# Designing a minibinder for ribosomal protein L25

The target is 50S ribosomal protein L25 from *Buchnera aphidicola*.

Target sequence: METILNVNIRNLIGTNNINKLKNQNKCPAILYSIENKSVPIELDEKEIFKLKFMKNIYLKKIFIILNKKKYLVKIKEIQRHVFKNNILHIDFLFIKQIY

Starting minibinder: SPDVEEAIRELRRQVDLAAKLRSERALERVKRAVAELPSSQAQKDFNAFVVAFYIGSKEEALAAGRKLGDDFARALRANPNPRTTAAIRERLNQ

In silico complex, binder last:
Amino acid sequence: METILNVNIRNLIGTNNINKLKNQNKCPAILYSIENKSVPIELDEKEIFKLKFMKNIYLKKIFIILNKKKYLVKIKEIQRHVFKNNILHIDFLFIKQIY
Amino acid sequence: SPDVEEAIRELRRQVDLAAKLRSERALERVKRAVAELPSSQAQKDFNAFVVAFYIGSKEEALAAGRKLGDDFARALRANPNPRTTAAIRERLNQ
Repeated sequence: METILNVNIRNLIGTNNINKLKNQNKCPAILYSIENKSVPIELDEKEIFKLKFMKNIYLKKIFIILNKKKYLVKIKEIQRHVFKNNILHIDFLFIKQIY
Repeated sequence: SPDVEEAIRELRRQVDLAAKLRSERALERVKRAVAELPSSQAQKDFNAFVVAFYIGSKEEALAAGRKLGDDFARALRANPNPRTTAAIRERLNQ
């Protein structure tokens, strides 16, 4: 079963006021490209839940859906709470665009 | 209005700079200028431009930028407000 995460860009017009209430319990993330570009994204709680129990998460390649396009990525780094082990933010590494 | 046309010309210049050189400073100027314009279409176009800027091809960024520029120009010409135009010009010069 392939892991597919639906994510959204964070740095958009109109995301600061109305979307703040919708963005509660969202995990910030960054999608790094090969060219050292970074895309600020966020994952909601449902997407984070898909990651919480994955085994060998750093060895796996996963898919991201962003703006109706599908990308193959891998997890570069996860920062977790020291005490609760909740995910605080995620660094993804871009591999290739599928469509 | 010459002020409106100058604002449009400078927006297009900054959009081109962002797309061709992947300039984050130009992207930020465009973001701030579009935020001053009460146009939901231009704001949607800017969001599409951001995605193309970061992870799209150069051709996709150029195409999204042209659409943004066209819709921005249409909206500003349809409702030329001197205060809005001045704010836009200020944002584009920062």

All structures and binding effects described here are computed predictions, not laboratory measurements.

## 1. K31V

The starting design has no reliable placement on the target, so the partners of its helix 2 residue K31 are unknown. What does valine do here?

The mutant is predicted to bind more weakly, leaving the starting design as the baseline. Its placement is also uncertain, so contacts cannot explain the loss.

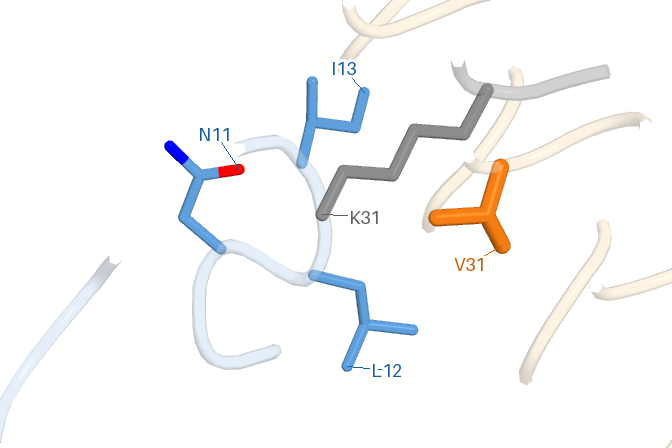
Binder substitution K31V, with the old side chain in gray, the new one in orange and target residues N11, L12 and I13 in blue. Only one of the repeated predictions is pictured each time, with dashes for its possible hydrogen bonds; the text counts only contacts that most of the models share.

## 2. K31Q+V34A

Binder V34, also in helix 2, likewise has no known partners. What happens when it shrinks to alanine while K31 becomes glutamine?

This pair is predicted to bind more weakly and is dropped. The pose remains unresolved, and the effects of the substitutions cannot be separated.

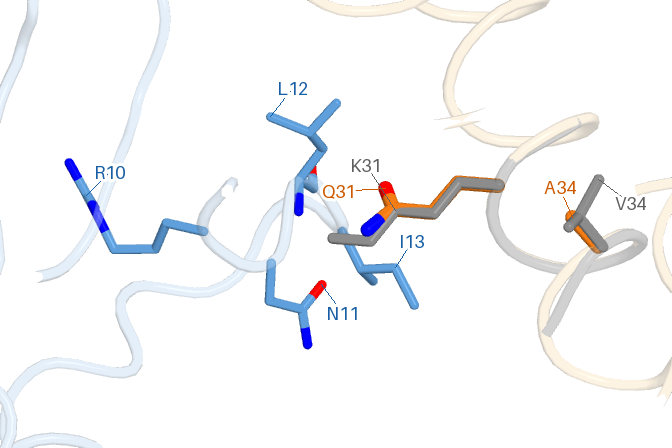
K31Q+V34A with target R10, N11, L12 and I13, the old binder laid onto the new pose.

## 3. S57N

S57 lies in a binder loop, its contacts undetermined. How does the somewhat longer asparagine compare?

With S57N, the design is predicted to bind more tightly, and it becomes the baseline. It now has a credible pose, in which N57 hydrogen-bonds to target Q97. The amide may reach a partner that serine's short hydroxyl cannot.

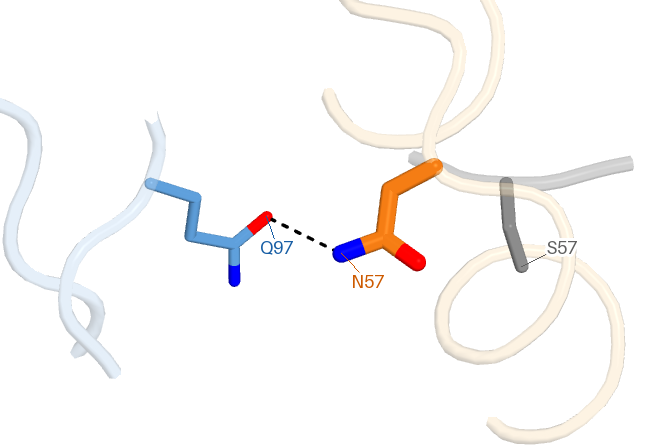
S57N shown with target Q97.

## 4. R22K

In this baseline, binder loop residue R22 forms a salt bridge with target E35. What follows from a swap to lysine, which is also positive?

The lysine mutant is predicted to bind more weakly, so R22 stays. The binder can no longer be placed with confidence. Positive charge alone seems insufficient, though the cause is unclear.

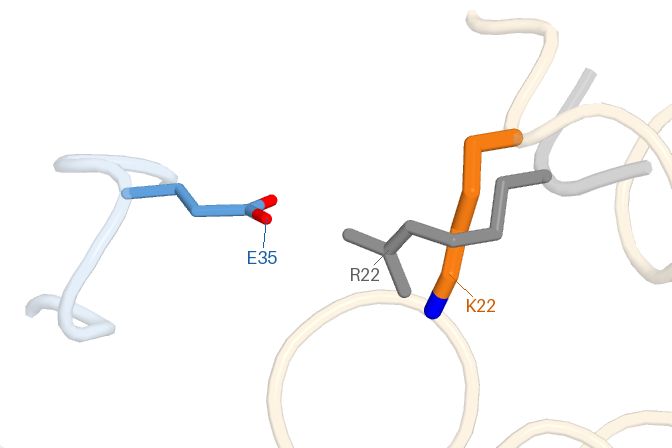
R22K shown with target E35.

## 5. N47F

N47, in binder helix 3, rests against target I9 and L12. How does phenylalanine fare beside these hydrophobic residues?

It is predicted to make the design bind far more weakly and is discarded. No dependable pose emerges. The ring may be too large for the space, however well it matches its neighbours chemically.

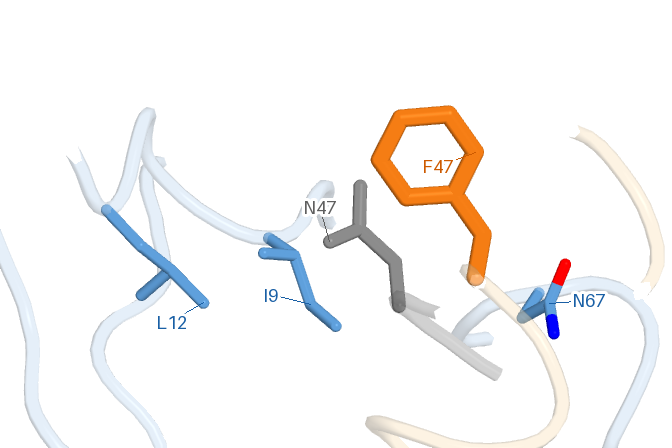
N47F with target I9, L12 and N67.

## 6. Y54W

Binder Y54, in helix 3, lies against target K37 and V39 and makes a backbone hydrogen bond to S33. What does tryptophan change?

Predicted binding is about the same, and the baseline keeps Y54. W54 still meets K37 and V39 but lacks the bond to S33. Its broader ring may make up for that loss.

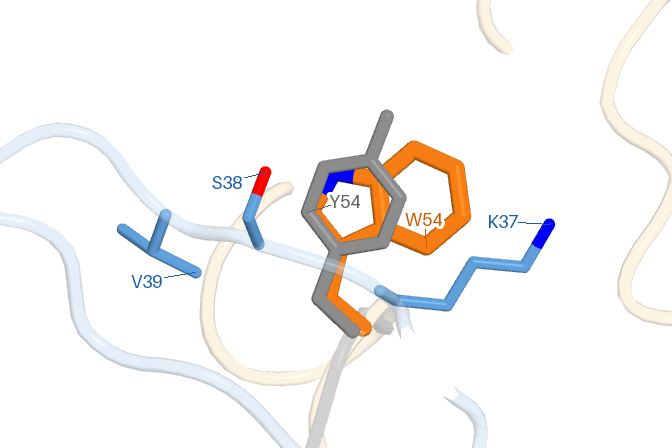
Y54W with target K37, S38 and V39.

## 7. K31I

In the current pose, binder K31 donates a hydrogen bond to the backbone of target L12. What if isoleucine takes its place?

The mutant is predicted to bind far more weakly and is set aside. Its position on the target is uncertain. Isoleucine has neither lysine's reach nor its charged tip, and either could matter here.

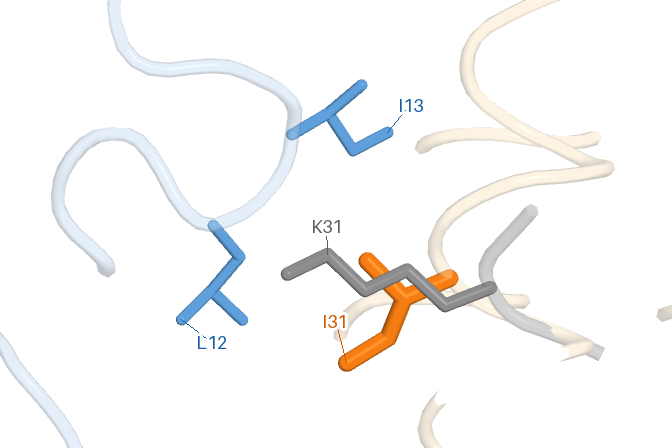
K31I with target L12 and I13.

## 8. N47D

Aspartate has nearly the shape of binder N47, which touches target I9 and L12. How does the design respond to this substitution?

It is predicted to bind more weakly, and N47 remains. There is no trustworthy pose to inspect, but a negative charge is probably costly to shield from water beside hydrophobic side chains.

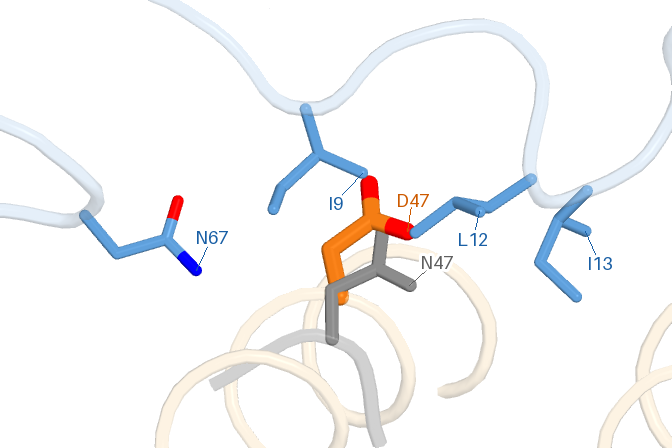
N47D with target I9, L12, I13 and N67.

## 9. Y54Q+E60D

Binder Y54 contacts target S33, K37 and V39, while E60 in helix 4 forms a salt bridge with target K69. What comes of glutamine at 54 together with the shorter aspartate at 60?

The mutant is predicted to bind far more tightly, and both substitutions join S57N in the baseline. Q54 keeps tyrosine's contacts and adds packing against target S38. D60 retains the salt bridge, lies against K69 and hydrogen-bonds to target Q97. Elsewhere, binder K31 loses its bond to L12. A flexible amide may fit the target strand better, and the shorter acid may sit more snugly, but neither can be credited alone.

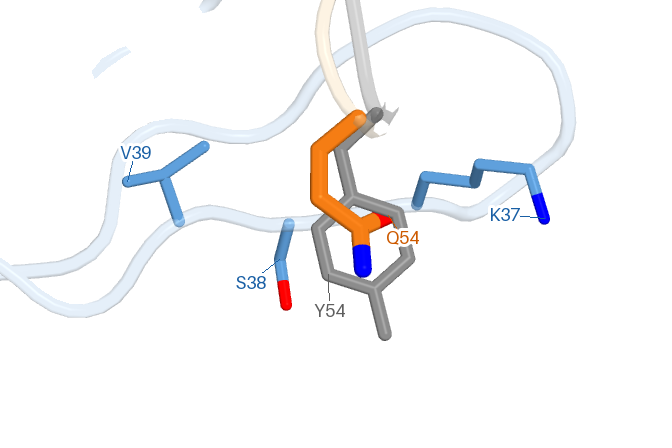
Y54Q with target K37, S38 and V39.

## 10. K31Q

Binder K31 now only grazes target L12 and I13. What does glutamine do here on its own?

The design is predicted to bind more weakly, so lysine stays. Q31 does form a hydrogen bond to the L12 backbone, which leaves the loss unexplained by contacts. Lysine's charge, or its effect on the binder's own helix, may count for more than that bond.

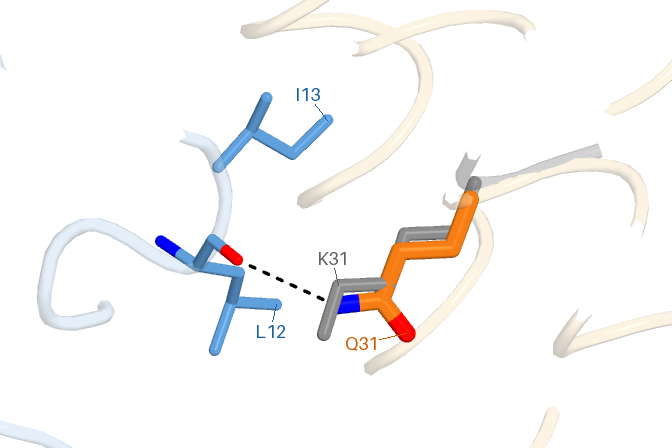
K31Q with target L12 and I13.

## 11. R22D

Binder R22 pairs with target E35 but also sits near the positive target residue K37. What happens when aspartate reverses its charge?

Predicted binding hardly changes, and the baseline stands. D22 forms a salt bridge with K37 instead of E35. Binder E24 loses its own bridge to K37, while binder F53 gains a backbone hydrogen bond to that residue. These gains and losses appear to cancel.

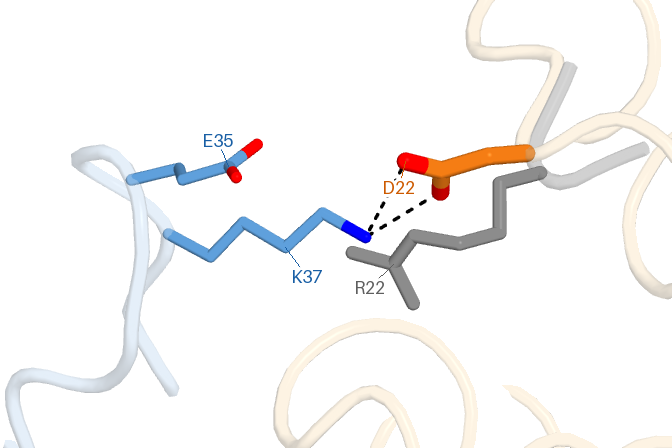
R22D with target E35 and K37.

## 12. Q54W

Binder Q54 lies along target K37, S38 and V39, with a backbone hydrogen bond to S33. How does tryptophan compare in this baseline?

This mutant is predicted to bind far more weakly and is not kept. W54 packs against the same residues but loses the S33 bond, and binder R22 is no longer close to K37. Since tryptophan also lacks that bond in mutant 6, where it matches tyrosine, the likelier explanation is that slender glutamine suits this strand better than a bulky ring.

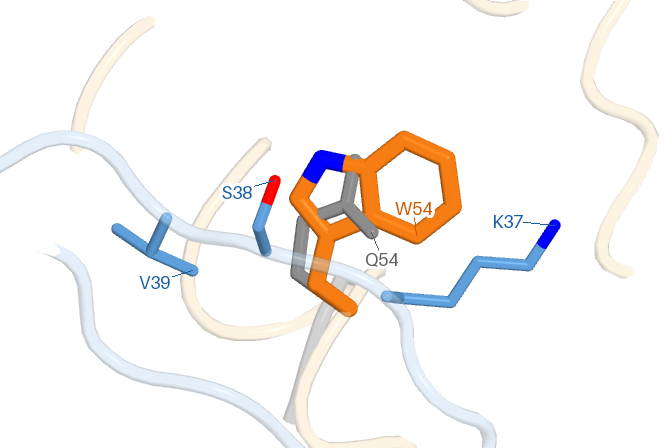
Q54W with target K37, S38 and V39.

## 13. V34Y+V51L

Binder V34 touches target I13, and V51 in helix 3 touches target I9 and L66. What is the effect of enlarging them to tyrosine and leucine?

The resulting design is predicted to bind far more weakly, so both valines stay. Y34 still meets I13, while L51 keeps L66, leaves I9 and reaches target V39 and Y71. Extra bulk may disturb the fit of the helices, though either substitution could be responsible.

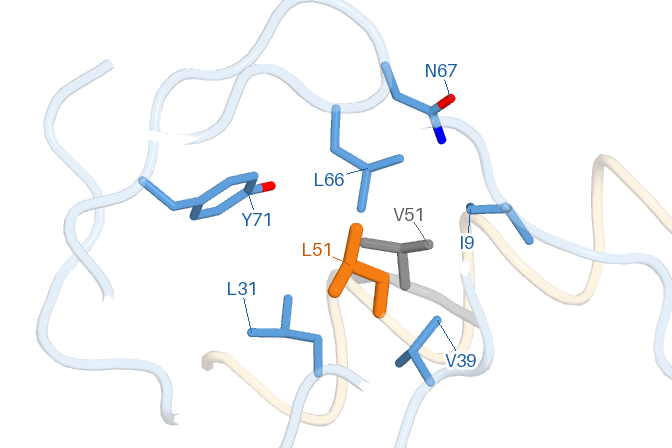
V51L with target I9, L31, V39, L66, N67 and Y71.

## 14. K31Q+Q54F

Binder K31 brushes target L12 and I13, while Q54 engages target S33 and K37 through V39. What if they become glutamine and phenylalanine, respectively?

The combination is predicted to bind far more weakly and is dropped. It has no reliable pose. K31Q alone gives a smaller loss, which suggests that the ring at 54 adds a penalty, much as tryptophan does.

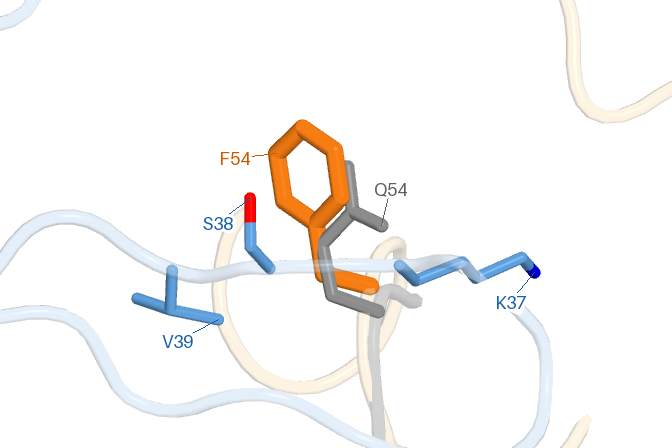
Q54F with target K37, S38 and V39.

## 15. V50Y

V50, in binder helix 3, sits against target L12. How does the larger tyrosine fare here?

The mutant is predicted to bind more tightly, and V50Y enters the baseline. Y50 still rests on L12, and binder Q54 gains a hydrogen bond to the backbone of target S38. The ring may cover L12 more fully and settle the helix so that Q54 can reach the strand's backbone.

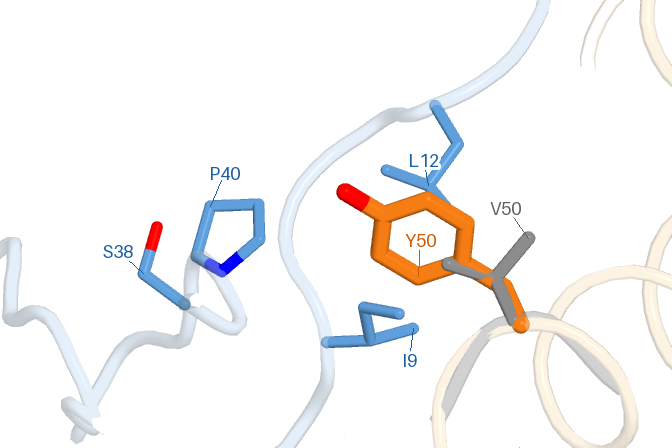
V50Y with target I9, L12, S38 and P40.

## 16. K31W

Binder K31 still makes only glancing contact with target L12 and I13. What does tryptophan's broad ring do beside them?

With K31W, the design is predicted to bind far more weakly, and lysine is retained. The pose becomes uncertain, hiding the cause. Valine, isoleucine, glutamine and tryptophan all remove a positive charge, so that charge may be what matters.

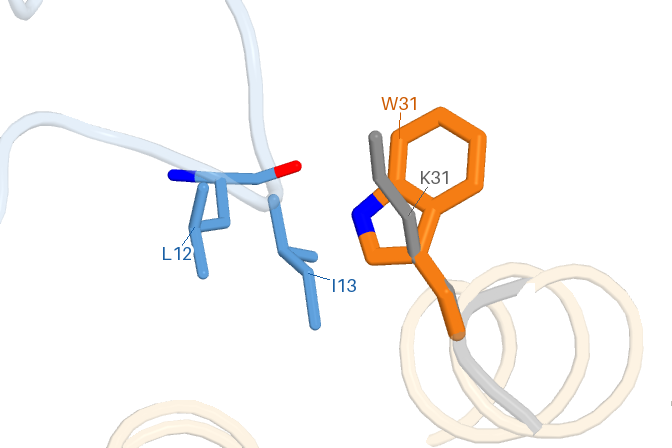
K31W with target L12 and I13, the mutant laid onto the earlier design's pose.

## 17. V51I+D60L

Binder V51 now touches target L66, while D60 packs and pairs with target K69 and hydrogen-bonds to Q97. What results from isoleucine at 51 and leucine at 60?

This mutant is predicted to bind more weakly, leaving the baseline unchanged. I51 adds contact with target I9 and N67. L60 still lies against K69 but forms neither the salt bridge nor the hydrogen bond. Those polar losses plausibly outweigh the added packing, although neither substitution is tested alone.

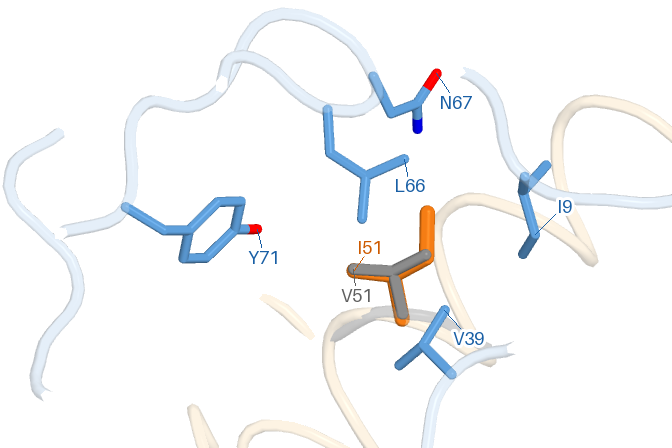
V51I with target I9, V39, L66, N67 and Y71.

## 18. E24D

E24, in binder helix 2, forms a salt bridge with target K37. What does shortening it to aspartate do?

The design is predicted to bind about as tightly as before, and E24 stays. D24 makes the same bridge, probably because the flexible lysine can meet either acid.

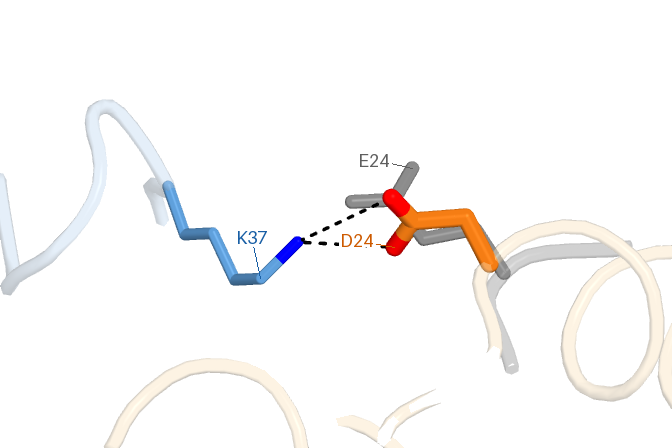
E24D shown with target K37.

## What this target wants from a binder

The best design is mutant 15, which carries V50Y+Y54Q+S57N+E60D and is predicted to bind far more tightly than the start, with a confidently modelled interface.

Final sequence: SPDVEEAIRELRRQVDLAAKLRSERALERVKRAVAELPSSQAQKDFNAFYVAFQIGNKEDALAAGRKLGDDFARALRANPNPRTTAAIRERLNQ

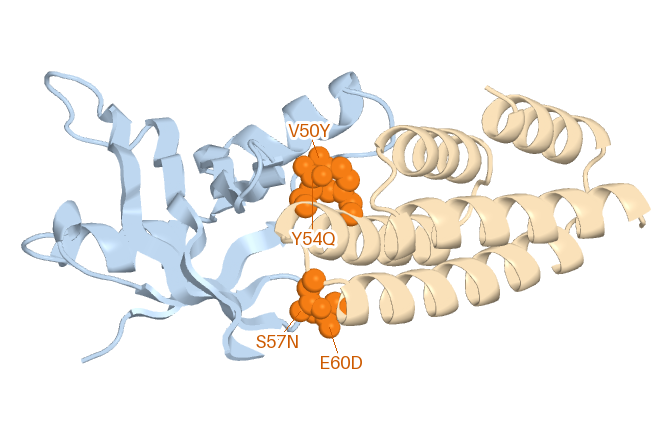
The whole final complex, with the target in pale blue, the binder in pale orange and side chains that differ from the start as orange spheres.

The predictions favor a largely hydrophobic face on binder helix 3. Its Q43, F46, N47 and Y50, helped by V34 in helix 2, cover target I9, L12 and I13, with tyrosine preferred over valine at 50. Binder V51 meets target L66, I55 meets target Y71 and F94, and F53 meets target K37. At binder position 54, the favored side chain is a slim, polar glutamine that packs along the target strand and hydrogen-bonds to the S38 backbone.

Polar residues complete the modelled interface. The predictions favor asparagine at binder position 57 for target Q97, and a short acid at 60 for target K69 and Q97, though D60 is never tested alone. Near target E35 and K37 there is more freedom: either acid serves at binder position 24, and arginine or aspartate at 22, where lysine does worse.

On the binder, the predictions argue against rings at 54, phenylalanine or aspartate at 47, enlarging 34 and 51 together, and combining isoleucine at 51 with leucine at 60. They also favor keeping K31: it scarcely touches the target, yet every replacement tried is predicted to bind more weakly.